The starting design is a 91-residue minibinder of three helices, modelled against a bacterial phage-related protein.

Target: MTDSKPVEFRGNSLDDLRAFPLSARREAGHQLDQVQSGQEPDDWKPMNTVGQGVKEIRIRDAAGAFRVIYVAKFADAVYVRHCFKKKTEKRPAKLIWTWLPSVTVTC

Starting binder: NPNLTPSQREMEEEDRQYEMAMYEMFLRFLRRMIRLVRRLKRASGDEREEIKDKIERVFEKFEDFLDNISGREARRYREEFKRRLQRVANQ

Folding the sequences together gives this model.
Amino acid sequence: MTDSKPVEFRGNSLDDLRAFPLSARREAGHQLDQVQSGQEPDDWKPMNTVGQGVKEIRIRDAAGAFRVIYVAKFADAVYVRHCFKKKTEKRPAKLIWTWLPSVTVTC
Amino acid sequence: NPNLTPSQREMEEEDRQYEMAMYEMFLRFLRRMIRLVRRLKRASGDEREEIKDKIERVFEKFEDFLDNISGREARRYREEFKRRLQRVANQ
């Protein structure tokens, strides 16, 4: 007998997970299986600033970096809130100045 | 919904608190940036470069925050951030 919890997908999270490339989706499933069994993912990050008990599964894949945002504090289920691919392009910090030309003049 | 289980009602409340926390984080970045833009408008010399560096650092942290939320919400926050900062810059 196992103490595994079911997973409850909130909002669009199931569809978003299904849109991951196959390898990333399989890894997300493996990590969620660990969480369902009361363990923590292999690579995770707390997100307490956005809610108590909110955690982020971090997945590295050949197609990019992926994230699964979940809450496991409830006894009845593991709740998955969001699944998404991180942007691969880092916006340069100097981009802000294209928004604010009137304050960049240095006379 | 009266048909929700106790855990489902609690999860709906957690969803609301999550959305509020994200909006509060957005407002913290926005307020910090508004203050810096106003200081930049008043500043001269070496102080201007120091403030520009701080603006760039806050912008980097704001973009990191947006990377941790859904793309649709991130787009809305970025558009609002830009719009509000442009308003302050042009006052």

The early part of binder helix 1 lies across the target's strands and adjoining loops, where binder E14 pairs with target K73, D15 pairs with target R10 and R81, and Y18 rests against target V50, R81 and H82. The end of helix 1 joins helices 2 and 3 around a largely hydrophobic target segment that includes A93, I96, W97, W99 and V103.

All structures and outcomes here are model-based predictions, and none has been tested experimentally. Each step is compared with the parent, the best design up to that point.

## Step 1: position 15

Substituting D to F at position 15 is expected to strengthen the complex. The aspartate's salt bridges to target R10 and R81 give way to a ring lying against target V54, Y70, V71, Y79 and R81. Covering this largely nonpolar patch is apparently worth more than the ion pairs. This design becomes the parent.

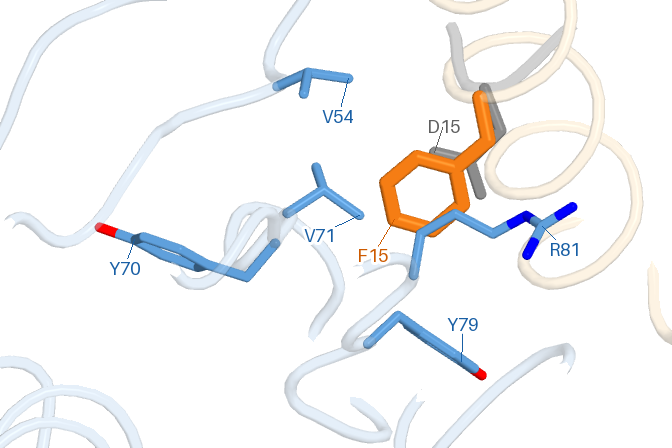
D to F at position 15 near target V54, Y70, V71, Y79 and R81, with the old side chain gray, the new one orange and target residues blue. The close-ups each come from a single predicted structure, whose polar contacts are dashed; the text counts only contacts that most of the models share.

## Step 2: positions 19 and 72

With E to L at position 19 and R to H at position 72, the binder is predicted to bind less strongly. E19 paired with target R81 and hydrogen-bonded to H82, while R72 touched target N12 and paired with D16. Neither replacement holds a steady contact, so either loss could be responsible. The parent is kept.

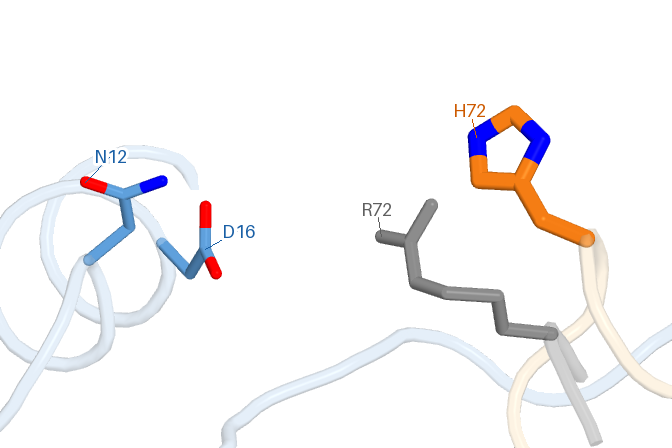
R to H at position 72, with target N12 and D16.

## Step 3: positions 52 and 72

For K to E at position 52 with R to Q at position 72, modelled binding suffers. Residue 52 still lies against target W97, but Q72 only grazes target N12 and lacks the salt bridge to D16. That lost pair is a plausible cause, although the charge reversal at 52 may contribute. The parent stays.

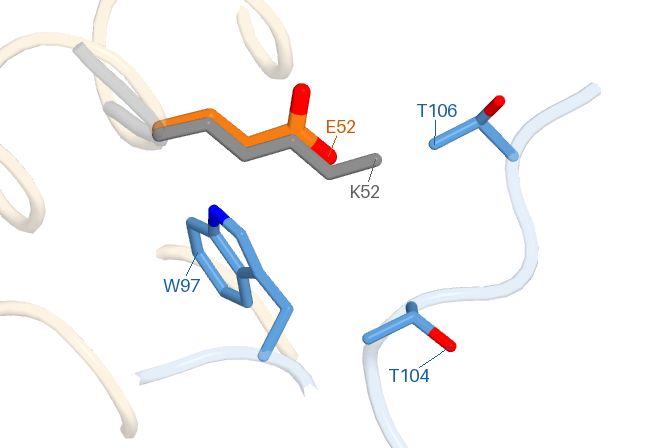
K to E at position 52, with target W97, T104 and T106.

## Step 4: positions 11 and 71

Predicted affinity for M to A at position 11 with G to E at position 71 is improved. Alanine gives up target R10 but keeps F74 and Y79, and E71 reaches target K87, where glycine only skimmed F84. Binder S7 and Q8 gain hydrogen bonds to target D76 and E8, so the smaller residue may let helix 1 settle better. Both substitutions are carried forward, their contributions unresolved.

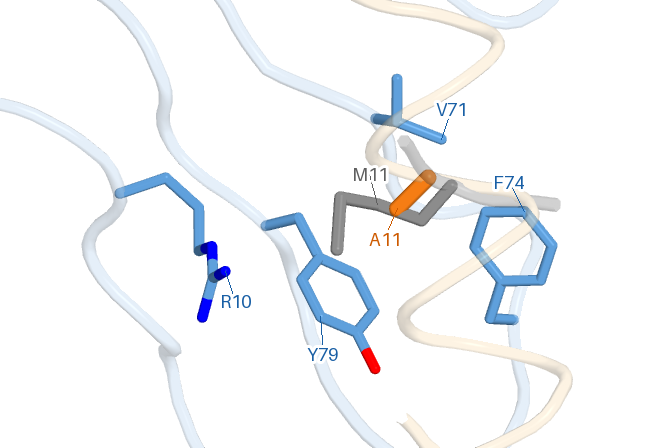
M to A at position 11, with target R10, V71, F74 and Y79.

## Step 5: positions 70 and 73

Substituting S to P at position 70 and E to Y at position 73 is expected to leave the complex about as stable. Proline keeps serine's contacts with target H82 and F84, and tyrosine reaches H82 where glutamate had no steady partner. Binder E63 and R72 lose touch with target R91 and N12, respectively, perhaps offsetting the gain. The parent is unchanged.

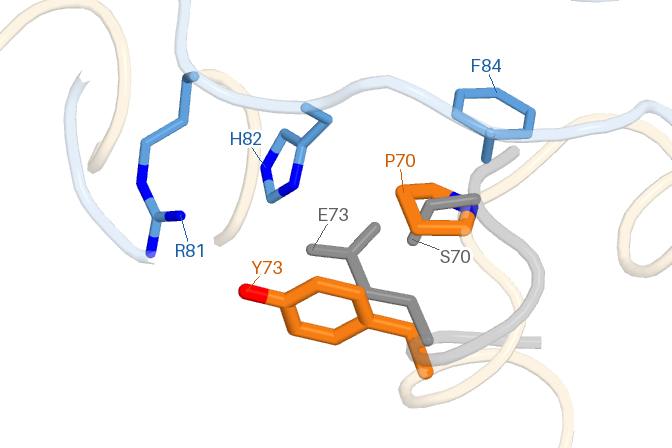
S to P at position 70 and E to Y at position 73, with target R81, H82 and F84.

## Step 6: positions 14, 73 and 78

With E to I at position 14, E to Y at position 73 and R to E at position 78, the binder is predicted to bind more strongly. Residue 14 trades backbone hydrogen bonds and a salt bridge to target K73 for contact with target G51 and F74, while binder E10 takes over K73. Y73 again meets target H82. R78 sat close to the like charges of target K87 and R91, whereas E78 pairs with R91 and still touches W99. Relieving that repulsion plausibly helps, but no substitution is isolated. All three enter the parent.

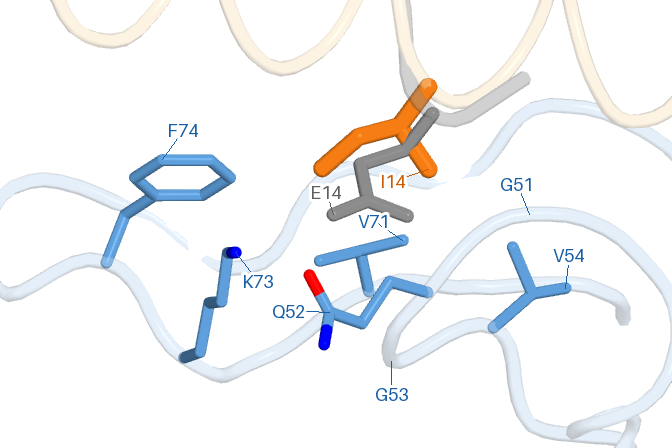
E to I at position 14, with target G51, Q52, G53, V54, V71, K73 and F74.

## Step 7: position 52

For K to R at position 52, modelled binding is essentially unaffected. Both long, positive side chains lie against target W97, and arginine finds no additional partner. The parent keeps lysine.

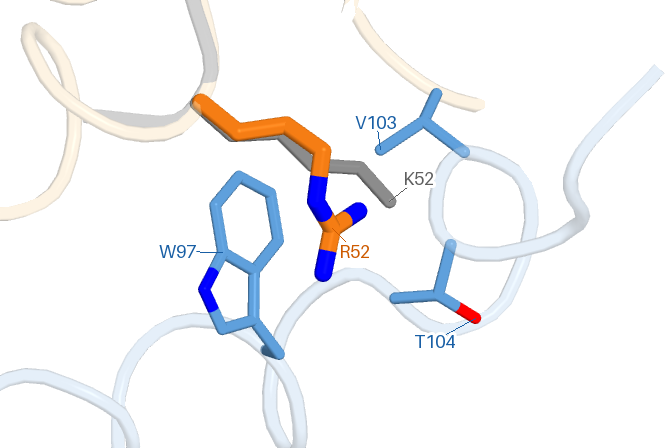
K to R at position 52, with target W97, V103 and T104.

## Step 8: positions 60 and 78

Predicted affinity for E to M at position 60 with E to D at position 78 is about the same. Methionine adds target K90 to the contact with A93. Aspartate keeps the salt bridge to target R91 but no longer reaches W99, suggesting that charge matters more than length at 78. Neither substitution is adopted.

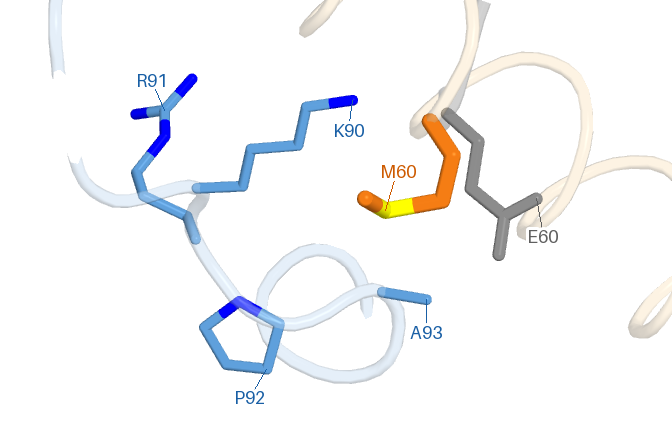
E to M at position 60, with target K90, R91, P92 and A93.

## Step 9: positions 18, 63 and 70

Substituting Y to I at position 18, E to L at position 63 and S to P at position 70 is expected to strengthen the complex. Tyrosine spanned target M47, V54, I69 and H82, while isoleucine sits on V50 and V54, a compact aliphatic match. L63 replaces a salt bridge to target R91 with nonpolar contact. P70 retains target H82 and F84 and may stiffen the binder loop, where D67 gains a backbone hydrogen bond to target K87. The benefit belongs to the set, which becomes the parent.

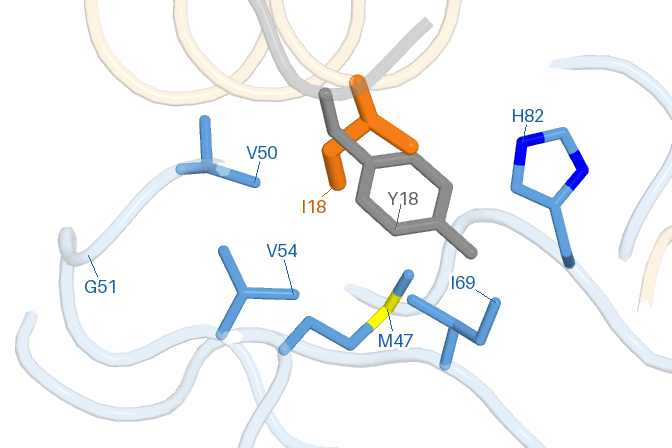
Y to I at position 18, with target M47, V50, G51, V54, I69 and H82.

## Step 10: positions 55 and 72

With I to W at position 55 and R to Y at position 72, the binder is predicted to bind much less strongly. Isoleucine touched target I96 and W97, but tryptophan keeps only I96, and Y72 loses target N12 and D16. Binder K41 and E56 also lose target V103 and K94, respectively, suggesting that the bulky ring disturbs the fit around the target helix. The parent stands.

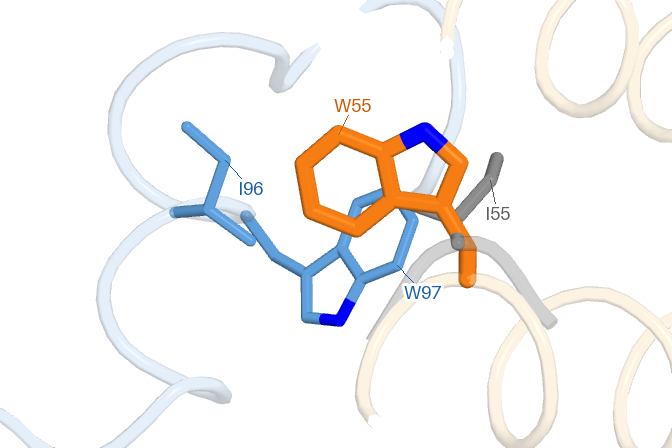
I to W at position 55, with target I96 and W97.

## Step 11: position 70

For P to W at position 70, modelled binding suffers severely. Tryptophan adds target M47, I69 and R81 to proline's H82 and F84, but binder D67 loses its backbone hydrogen bond to target K87, and F15 loses target R10. Serine also lacked these contacts without such a penalty, so the likelier explanation is that the large ring strains the loop or crowds the site. Proline stays.

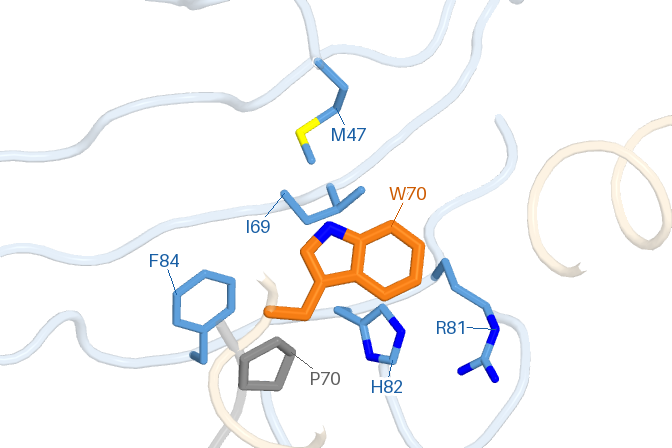
P to W at position 70, with target M47, I69, R81, H82 and F84.

## Step 12: positions 10, 11 and 69

Predicted affinity for E to A at position 10, A to G at position 11 and I to V at position 69 is severely compromised. A10 keeps target F74 but loses the salt bridge to K73. G11 loses target Y79, scarcely reaches F74 and may destabilize the helix. Residue 69 only brushes target F84 in either form, though binder D67 lets go of target K87. The causes cannot be separated, and the parent is retained.

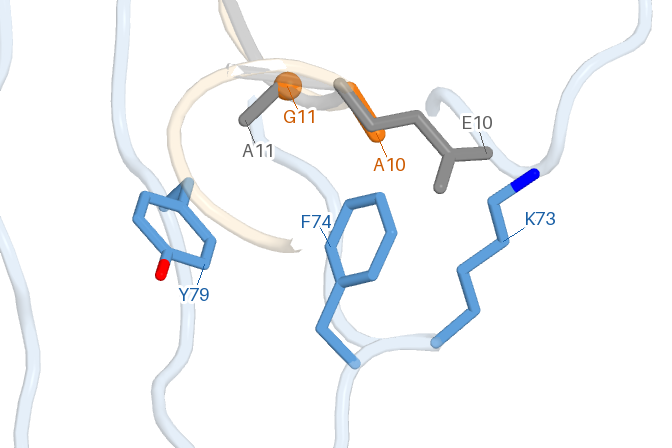
E to A at position 10 and A to G at position 11, with target K73, F74 and Y79.

## Step 13: positions 8, 40 and 63

Substituting Q to A at position 8, L to N at position 40 and L to A at position 63 is expected to weaken the complex. A8 loses the hydrogen bond to target E8 but stays against Y79, and A63 still touches target R91. N40 loses target W97, while binder K41 and R48 release target V103. A polar residue in this hydrophobic cluster is a reasonable suspect. The parent stays.

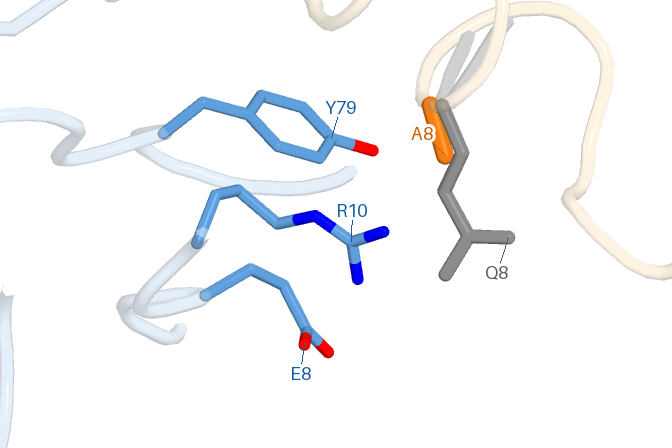
Q to A at position 8, with target E8, R10 and Y79.

## Step 14: position 17

With Q to L at position 17, the binder is predicted to bind about as strongly. Both side chains only graze target V50 and Q52, so the added hydrophobicity presumably has little to cover. Glutamine is kept.

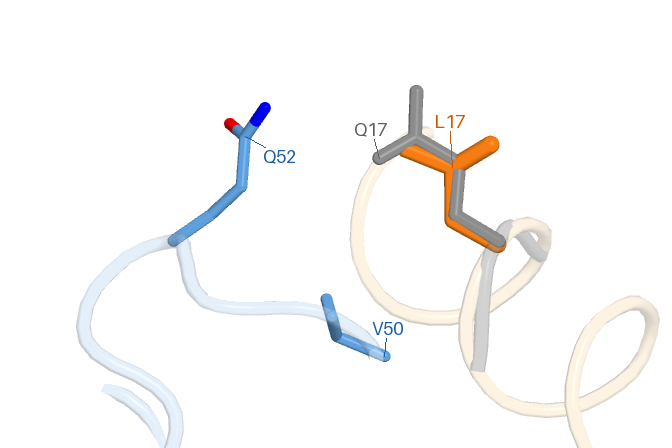
Q to L at position 17, with target V50 and Q52.

## Step 15: positions 15, 59 and 71

For F to Y at position 15, F to I at position 59 and E to D at position 71, modelled binding suffers. Y15 gains hydrogen bonds to the backbone of target V71 and Y79 but loses R10. I59 loses target L95, while D71 pairs with target K87 where E71 no longer had a steady contact. The new polar bonds may not repay burying a hydroxyl, though the contacts do not single out a cause. The parent is unchanged.

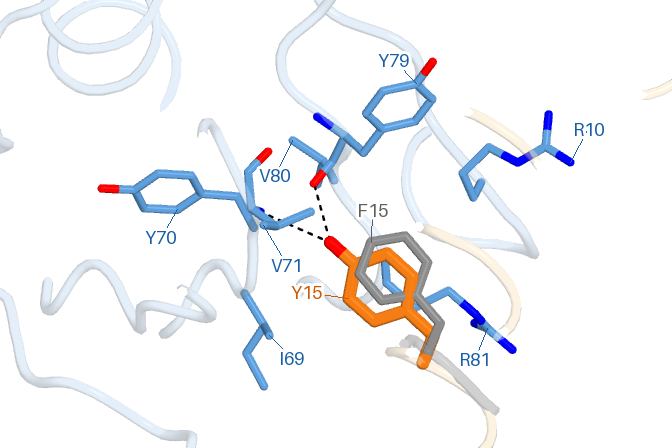
F to Y at position 15, with target R10, I69, Y70, V71, Y79, V80 and R81.

## Step 16: positions 8 and 82

Predicted affinity for Q to V at position 8 with K to I at position 82 is essentially unaltered. V8 stays against target Y79 without the hydrogen bond to E8, which therefore seems dispensable. I82 touches target W99 as lysine did. Neither is carried forward.

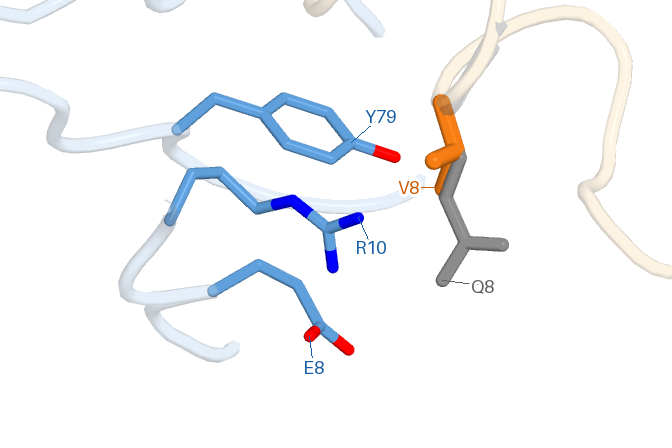
Q to V at position 8, with target E8, R10 and Y79.

## Step 17: position 73

Substituting Y to F at position 73 is expected to leave the complex about as stable. Either ring rests against target H82, implying that the hydroxyl contributes little. The parent keeps tyrosine.

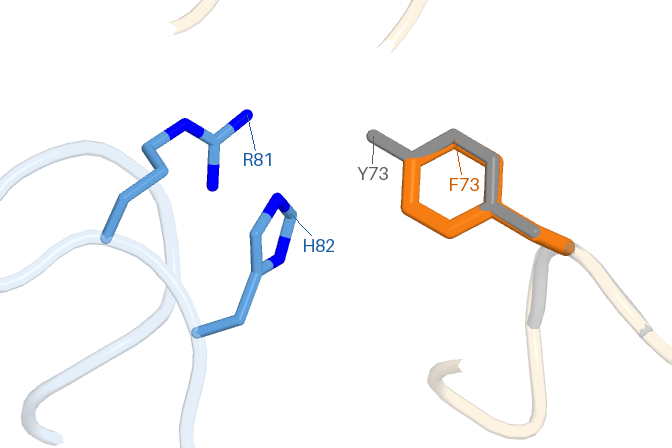
Y to F at position 73, with target R81 and H82.

## Step 18: position 56

With E to D at position 56, the binder is predicted to bind about as strongly. The shorter acid keeps the hydrogen bond to target W97 but loses its nonpolar contact there and the salt bridge to K94, both apparently expendable. Glutamate stays.

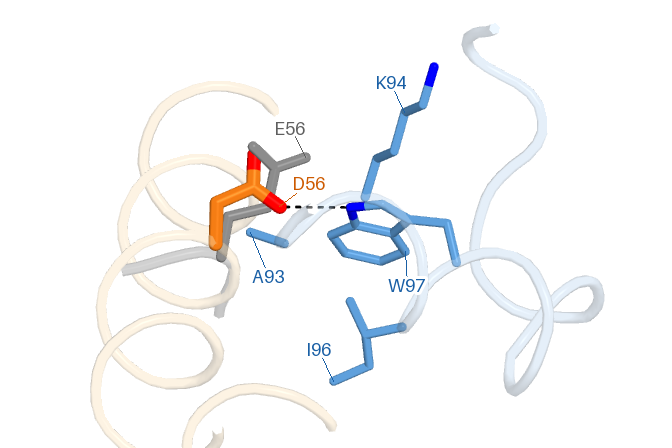
E to D at position 56, with target A93, K94, I96 and W97.

## Step 19: positions 15, 33 and 59

For F to V at position 15, M to T at position 33 and F to V at position 59, modelled binding is essentially unaffected. V15 keeps target R10 and Y79, while binder I14 and E19 take up contact with target V71 and R81. V59 keeps target A93 and I96 but loses L95 and W99, and residue 33 has no steady contact in either form. Nonpolar character may thus matter more than a ring at 15 and 59. The parent is retained.

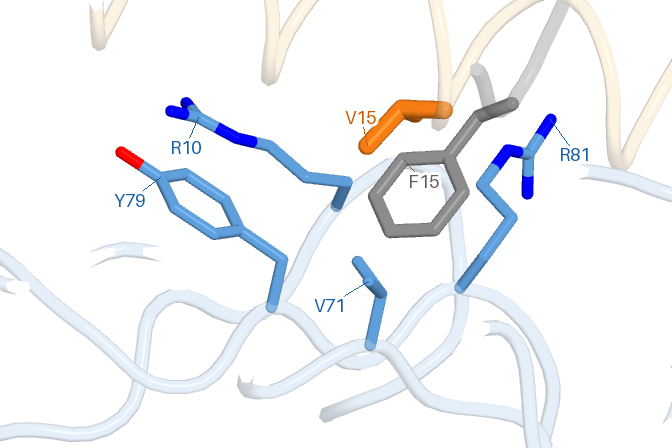
F to V at position 15, with target R10, V71, Y79 and R81.

## The resulting design

The best design overall comes from step 9 and carries the substitutions of steps 1, 4, 6 and 9. It is predicted to bind far more strongly than the start, with a confidently modelled interface.

Final binder: NPNLTPSQREAEEIFRQIEMAMYEMFLRFLRRMIRLVRRLKRASGDEREEIKDKIERVFEKFLDFLDNIPERYARRYEEEFKRRLQRVANQ

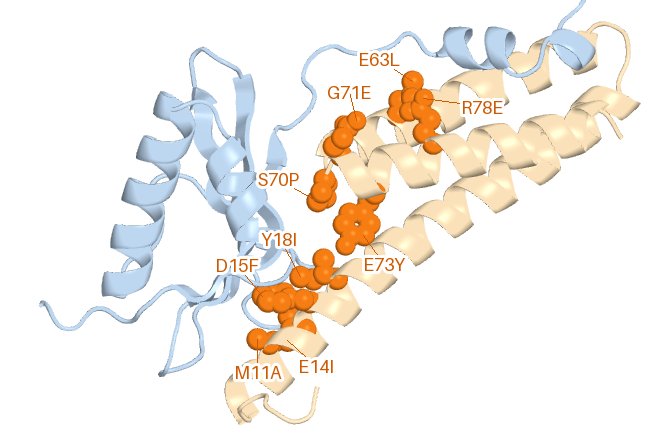
The whole final complex, with the target pale blue, the binder pale orange and side chains that differ from the start as orange spheres.

On the target's strand face, the predictions favor nonpolar side chains along binder helix 1: alanine at 11 against target F74 and Y79, isoleucine at 14 by F74, phenylalanine at 15 over V71 and Y79, and isoleucine at 18 on V50 and V54. Of these, only position 15 has a predicted gain isolated by a single substitution. Around target I96, W97, W99 and V103, they favor keeping hydrophobic binder residues at 40, 55 and 59.

The favored designs also complement the target's charges, with acids at binder 10, 19 and 78 facing target K73, R81 and R91, and arginine at 72 facing target D16. Every variant lacking R72 is predicted to bind less well, though each has another change. Binder position 70 suits a compact proline or serine beside target H82 and F84, while 8, 17, 52, 56, 73 and 82 tolerate some variation.

The predictions argue most directly against tryptophan at binder position 70 and aspartate at 15. From combined substitutions, they also caution against tryptophan at 55, glycine at 11, a polar residue at 40, a hydroxyl-bearing ring at 15 and a positive charge at 78.